The target was 2-hydroxy-3-keto-5-methylthiopentenyl-1-phosphate phosphatase from Geobacillus kaustophilus.

Target sequence: MTKQLVLFCDFDGTITENDNIIAIMKQFAPPEWEALKDDILAERISVQEGVGKMFSLLPSSLKGEIIDFLRRTTRLRAGFREFVAFTKERGIPLYIVSGGIDFFVYPLLEGLIEPERIFCNGSDFSGETIRITWPHACDGECQNGCGCCKPSLLRKLARPDGYHVVIGDSITDLAVAKQADYVMARDFLLQKCQELGLPHAPFATFFDVIDALQRMEVIV

Starting minibinder: NPDEGLGPEEREARKKERQRLMSALLDAFDEFQDVARGARINGDDSPETQAAIAAAREELAKRFAAWYRFLNPDATEKQLEDGLLHFMFKHRR

Here is the predicted structure of the unmutated complex.
């Protein structure tokens, strides 16, 4: 009962649906992006290298149009606003850890999550084309080239008195889920948690997450 | 809702089949990533390794289609290609 809940929540597929980068490229990119997509999927280049090259195809002047497009097409999972309010009301630290890029992640979470609690890839619009930056890149222990290393971030943000909960839906969360005390899981992450016997509970909406956290406050 | 109107035994059978397809898909994705990523890191352009990568990629696409069509029986080839793209981007390690 002396442990404090500390939450690490994925963005893509957990808070929102689908990968926003693909949506951006389909909407705005010239045809050359298709070859880069093929290279990433064939593992000929890393995601970090491929995504960087993809955004370099886009003029920096598109920033506003990209954000407007994503605001129209992206929806938050049911109960997310209530979940954020719940965490604030109870003083539960909530961190967003995302492979998305700050220029669209921050506006999509505007008014909900303070920027200091969002850990994602960066961007630079000062040049003619969009440049992606990697403040949380994989260290030498990881050869994935994924751009945003969630296990490193959990270790950096972990508290000695923390009960660390990972909230996610994809295999990209598996490494960080193995480091957590508990996992709120859906989709393919849920499948792996069940197979590996990780401490977990399923969720469909963030109302389910709230219910699970209330039970944890009583037990933990 | 593909489970609408199913009895309890049929719903349980579909749940088990869905889980089996998900597990098989993840196994194929792990194999593909291991082989392809290993080749890239080691600079291995050998015909044997490229053939192994191609075979793993083909198996991944096959298992993705099986899982996706289990949930979406009328999926077009275009939808499968787009779906595999999203799956790989979403779940890449």
């Amino acid at each position: 009962m002396t442990k404090q809940l500390v939450l690490f929540c994925d963005f893509d597929g957990t808070i929102t649906e689908n990968d926003n980068i693909i949506a951006i490229m389909k909407q705005f990119a010239p045809p050359e992006w298709e070859a880069l997509k093929d290279d990433i999927l064939a593992e000929r280049i890393s995601v970090q290298e491929g995504v960087g090259k993809m955004f370099s195809l886009l003029p920096s002047s598109l920033k506003g149009e990209i954000i407007d497009f994503l605001r129209r097409t992206t929806r938050l999972r049911a109960g997310f606003r209530e979940f954020v309010a719940f965490t604030k009301e109870r003083g539960i630290p909530l961190y967003i850890v995302s492979g998305g890029i700050d220029f669209f992640v921050y506006p999509l979470l505007e008014g909900l999550i303070e920027p200091e609690r969002i850990f994602c890839n960066g961007s630079d619009f000062s040049g003619e084309t969009i440049r992606i930056t990697w403040p949380h890149a994989c260290d030498g222990e990881c050869q994935n080239g994924c751009g945003c290393c969630k296990p490193s971030l959990l270790r950096k943000l972990a508290r000695p008195d923390g009960y660390h909960v990972v909230i996610g839906d994809s295999i990209t969360d598996l490494a960080v889920a193995k480091q957590a005390d508990y996992v709120m899981a859906r989709d393919f992450l849920l499948q792996k948690c069940q197979e590996l016997g990780l401490p977990h509970a399923p969720f469909a909406t963030f109302f389910d997450v709230i219910d699970a956290l209330q039970r944890m406050e009583v037990i933990v | 809702n593909p489970d609408e109107g199913l009895g309890p035994e049929e719903r349980e059978a579909r749940k088990k089949e869905r889980q089996r397809l998900m597990s098989a898909l993840l196994d194929a994705f792990d194999e593909f990533q291991d082989v392809a990523r290993g080749a890239r890191i080691n600079g291995d352009d050998s015909p044997e390794t490229q053939a192994a990568i191609a075979a793993a990629r083909e198996e991944l696409a096959k298992r993705f289609a099986a899982w996706y069509r289990f949930l979406n029986p009328d999926a077009t080839e275009k939808q499968l290609e787009d779906g595999l793209l999203h799956f790989m981007f979403k779940h890449r390690r």

Every structure and every verdict on binding here was computed, not measured.

The first mutant changed S to N at position 23, in the binder's first helix, and was predicted to diminish binding. The serine had hydrogen bonded to target E195, whereas the asparagine turned to target Q191, which lost its backbone hydrogen bond with binder Q19. Binder D27 also came near the like-charged target E195. That exchange was probably unfavorable, and the starting design remained the incumbent.

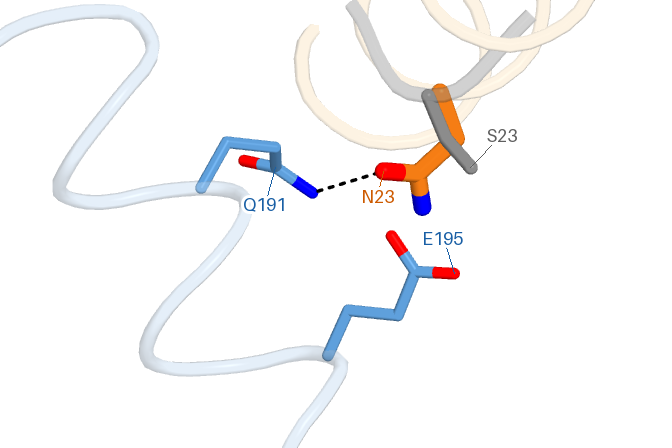
S to N at position 23, with the old side chain gray, the new one orange, and target Q191 and E195 blue. Each close-up shows one of several predicted models, with close polar atoms joined by dashes; some don't hold up in repeat predictions, and the text doesn't count them.

Changing L to G at position 26, R to K at position 40 and F to I at position 87 sent computed binding sharply down. Binder L26 had rested against target I171, F188 and K192, and binder F87 against F188; their replacements only grazed the surface. The lysine lost the arginine's salt bridge and hydrogen bond to target E43, and the binder shifted. Hydrophobic and polar anchors went together, so the blame could not be divided.

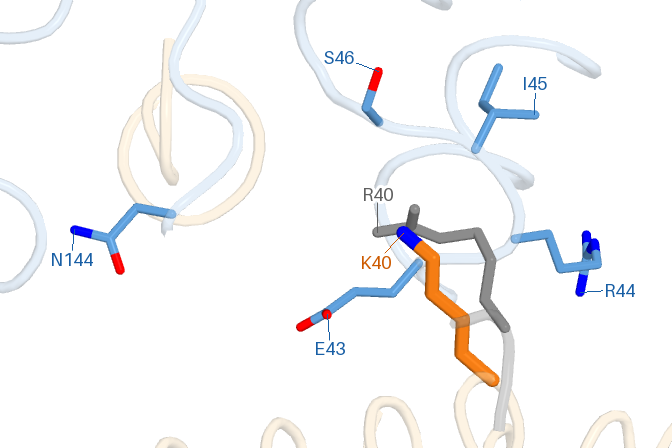
R to K at position 40, beside target E43, R44, I45, S46 and N144.

A single mutation in the third helix, F to W at position 89, was predicted to boost binding. The phenylalanine had touched target D19, I22 and L41. Tryptophan kept these, reached I21, K37, I40 and M54, and hydrogen bonded to D19. Its larger ring seemed to fill a mostly hydrophobic pocket while offering an NH group to the aspartate. This mutant became the incumbent.

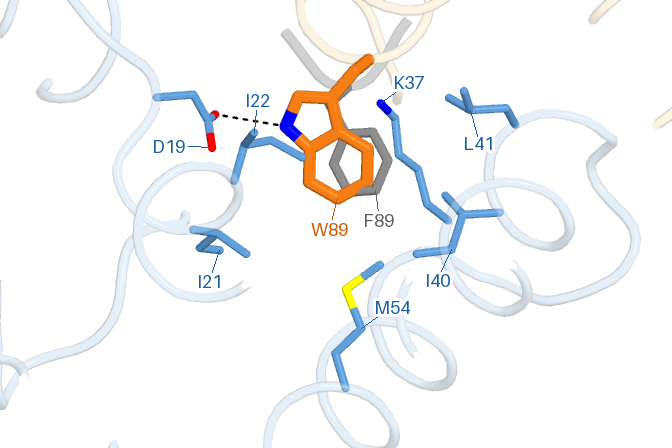
F to W at position 89, among target D19, I21, I22, K37, I40, L41 and M54.

The next mutant combined S to N at position 23, W to Y at position 67 and H to N at position 91, and came out behind in the prediction. Binder Y67 still met target F188, and binder N91 kept the hydrogen bond to the backbone of target I171 while losing S170. Binder N23 again traded target E195 for Q191. Having been unfavorable alone, it was the likeliest culprit.

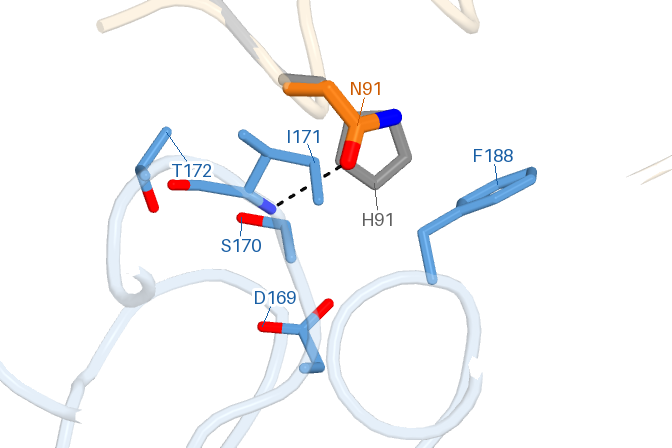
H to N at position 91, near target S170, I171 and F188.

Together, Q to N at position 33, A to H at position 36 and W to V at position 89 were predicted to be neutral. A hydrogen bond to target E43 passed from binder position 33 to H36. The small valine gave up the tryptophan's contacts for target V47 and V51, and the binder settled differently. That rearrangement may have offset the loss of the ring, but the incumbent stayed.

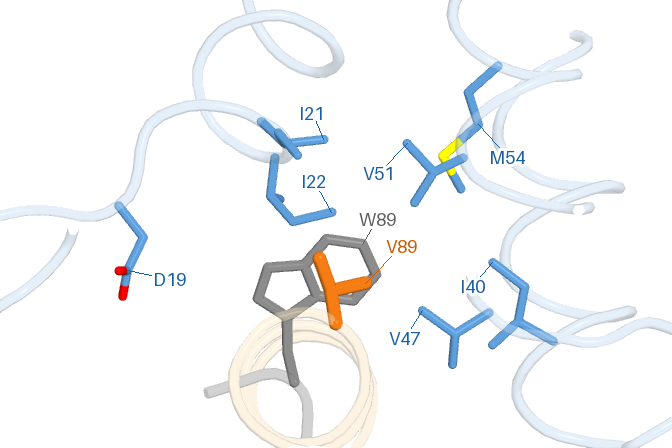
W to V at position 89, with target D19, I22, V47, V51 and M54.

On its own, R to N at position 40 was expected to reduce affinity. Asparagine preserved the hydrogen bond to the backbone of target E43, but lost the salt bridge and the contacts with target I45 and S46. The arginine's charge and reach therefore appeared to matter beyond that hydrogen bond.

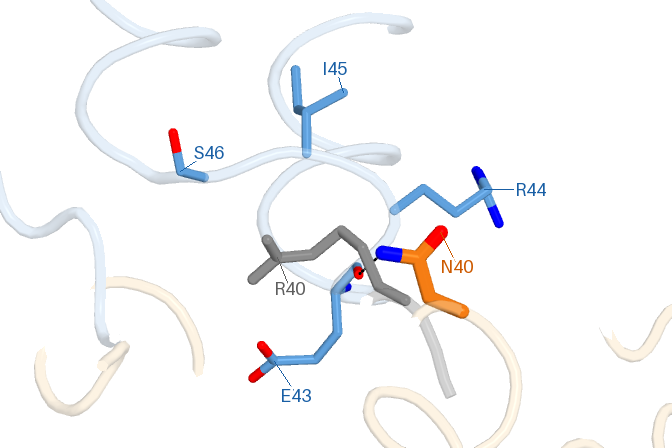
R to N at position 40, facing target E43, R44, I45 and S46.

With D to E at position 30, W to Y at position 67 and L to S at position 85, computed binding went up. Binder E30 only brushed target K192, and Y67 in the second helix retained contact with target F188. Position 85 exchanged a hydrophobic contact with target L41 for a hydrogen bond to target K37, a plausible but unisolated source of the gain. All three mutations entered the incumbent.

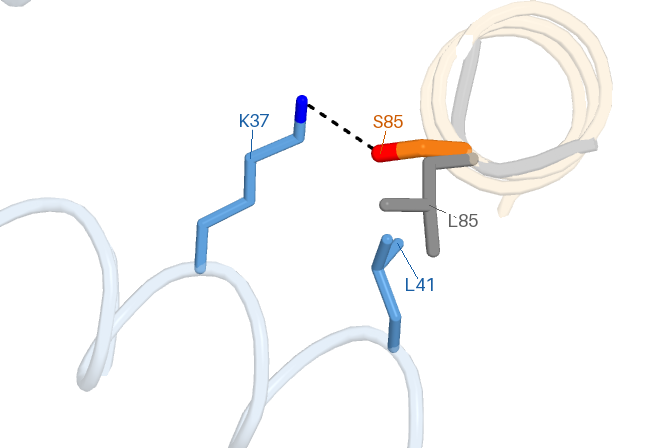
L to S at position 85, next to target K37 and L41.

Changing D to E at position 27 left computed binding about level. Neither acid made a lasting contact with the target, and the charge was unchanged. Salt bridges appeared elsewhere, including binder E30 to target K192, but other contacts lapsed and the mutation was not kept.

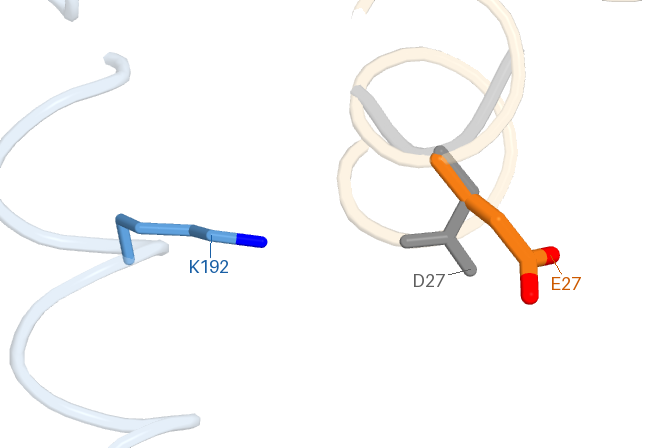
D to E at position 27, shown with target K192.

The combination of M to W at position 22, W to N at position 89 and R to Y at position 93 was predicted to be strongly deleterious. In the incumbent, M22 lay against target F188 and Q191, W89 filled its pocket, and R93 touched target T172. The mutant could not be placed reliably on the target, so there were no new contacts to explain the drop.

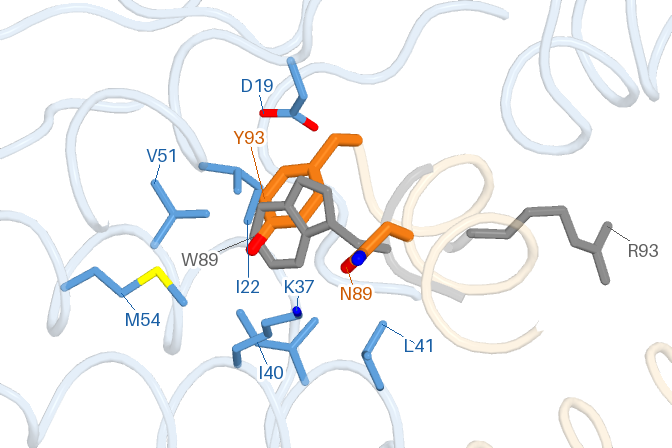
W to N at position 89 and R to Y at position 93, with target D19, I22, L41 and M54.

Another mutant carried R to K at position 37, M to I at position 88 and H to L at position 91, and was predicted to diminish binding. The lysine kept a hydrogen bond to target N144 but lost the salt bridge to E43, while binder I88 still met target L41. The leucine stayed against target I171 and F188, without the hydrogen bond to the I171 backbone. Either polar loss could have contributed.

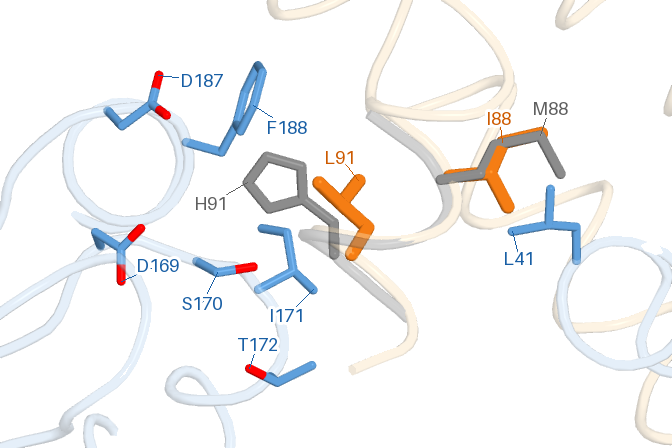
H to L at position 91 and M to I at position 88, near target L41, I171 and F188.

Substituting I to K at position 41 was predicted to be neutral, and the incumbent stood. The isoleucine had leaned on target Q143, which the lysine scarcely reached, suggesting that this contact counted for little.

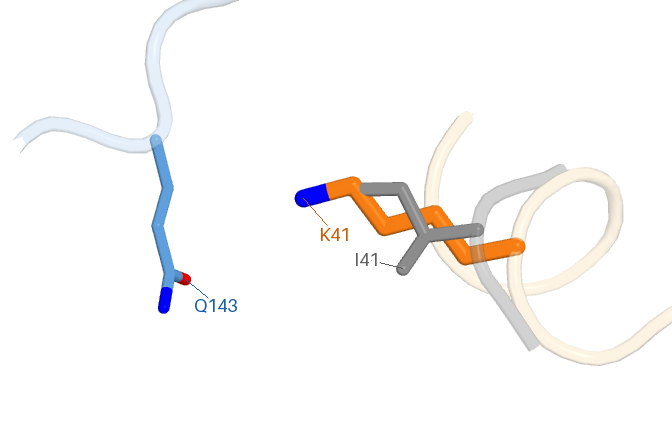
I to K at position 41, beside target Q143.

The mutations L to I at position 26, R to W at position 40 and W to M at position 89 came out behind in the prediction. Binder I26 kept the leucine's partners. Binder W40 hydrogen bonded to the backbone of target R44 but had no charge to pair with E43, and binder M89 lost target D19, I21 and M54. Both substitutions plausibly weakened an anchor.

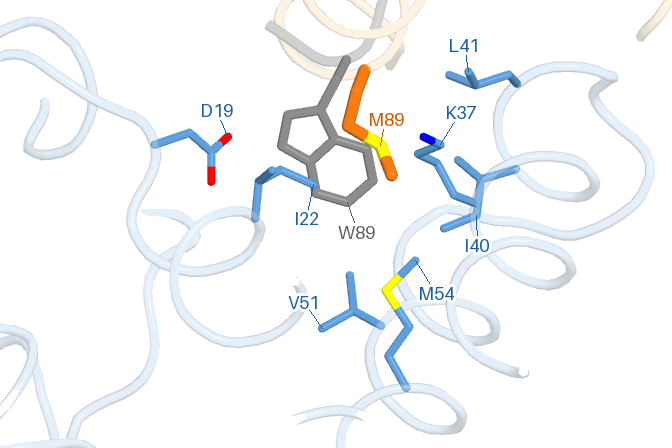
W to M at position 89, among target D19, I22, K37, I40, L41 and M54.

Computed binding went down with I to E at position 41, S to L at position 85 and W to F at position 89. The glutamate let go of target Q143. The other mutations restored starting residues, removing the hydrogen bonds to target K37 and D19 and leaving the pocket less full. This fitted the earlier advantage of tryptophan over phenylalanine.

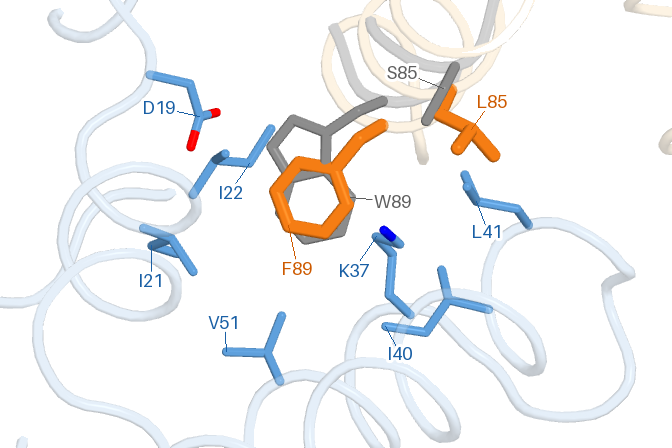
W to F at position 89 and S to L at position 85, with target D19, I22, K37 and L41.

A mutant with A to P at position 66, H to N at position 91 and R to I at position 92 came out slightly ahead in the prediction. Position 66 had no stable target contact before or after, and binder N91 preserved the hydrogen bond to the backbone of target I171. Position 92 moved from target V47 to I40, L41 and E43, where a hydrophobic side chain may have fitted better. No mutation could take sole credit, and all three joined the incumbent.

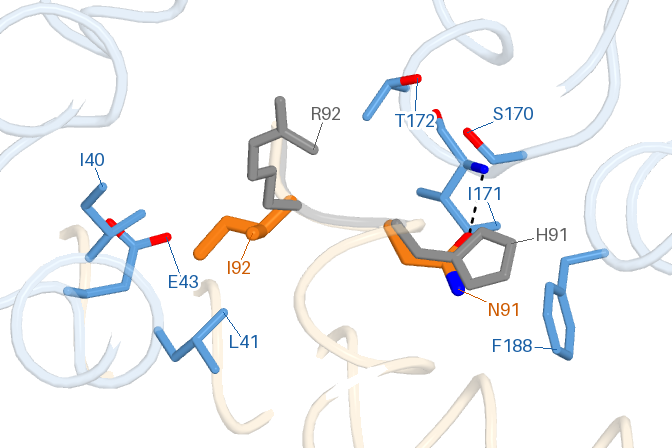
H to N at position 91 and R to I at position 92, near target I40, L41, E43, I171 and F188.

Changing S to A at position 85, W to F at position 89 and I to G at position 92 was expected to reduce affinity. Alanine could not hydrogen bond to target K37, phenylalanine lost the bond to target D19, and glycine gave up the isoleucine's packing. New contacts from the first helix, including a salt bridge from binder R18 to target D187, apparently did not compensate.

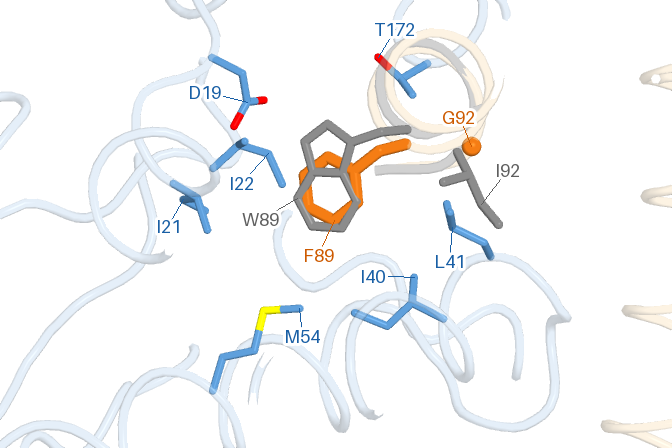
W to F at position 89 and I to G at position 92, with target D19, I40, L41, M54 and T172.

The set of Q to E at position 19, I to K at position 41 and I to L at position 92 was predicted to be neutral and was not adopted. Binder E19 kept the backbone hydrogen bond with target Q191, and binder K41 added a hydrogen bond to target N144. The leucine touched target E43 and V47 but left I40 and L41, hinting at some freedom in how position 92 packed.

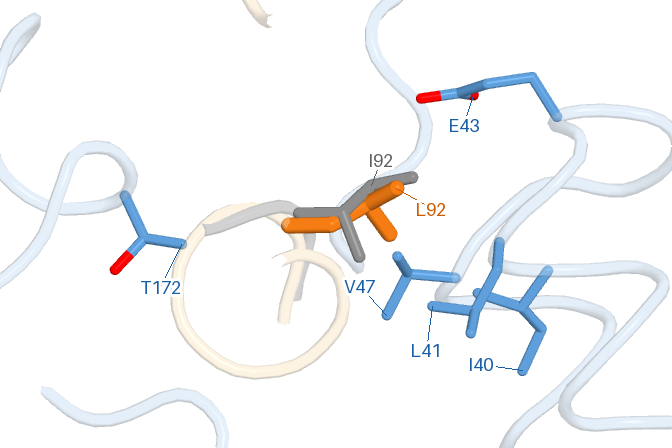
I to L at position 92, beside target I40, L41, E43 and V47.

The best design overall was therefore the incumbent carrying E30, P66, Y67, S85, W89, N91 and I92. It came out far ahead of the start in the prediction, with a confidently modelled interface.

Final sequence: NPDEGLGPEEREARKKERQRLMSALLDAFEEFQDVARGARINGDDSPETQAAIAAAREELAKRFAPYYRFLNPDATEKQLEDGLSHFMWKNIR

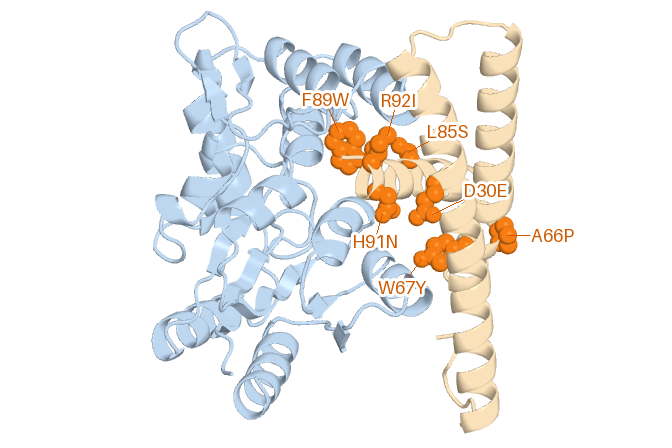
The final complex, with the target pale blue, the binder pale orange, and side chains that differ from the start as orange spheres.

The predictions most clearly favored two binder residues, each tested alone: tryptophan at position 89, filling the pocket around target I22, I40 and M54 while bonding to D19, and a long, positive arginine at position 40, paired with target E43. Evidence from combined mutations also favored hydrophobic bulk at binder positions 26 and 87 against target F188, arginine at 37, a small hydroxyl at 85 for target K37, a side chain at 91 able to hydrogen bond to the target I171 backbone, and an aliphatic residue at 92. Binder positions 27 and 41 tolerated the single changes tried.

The predictions argued against replacing binder S23 with asparagine, giving up the salt bridges to target E43, or stripping the cover from target F188. Smaller residues at binder position 89 generally fared worse, and drew level only when valine came with other mutations and a shifted pose.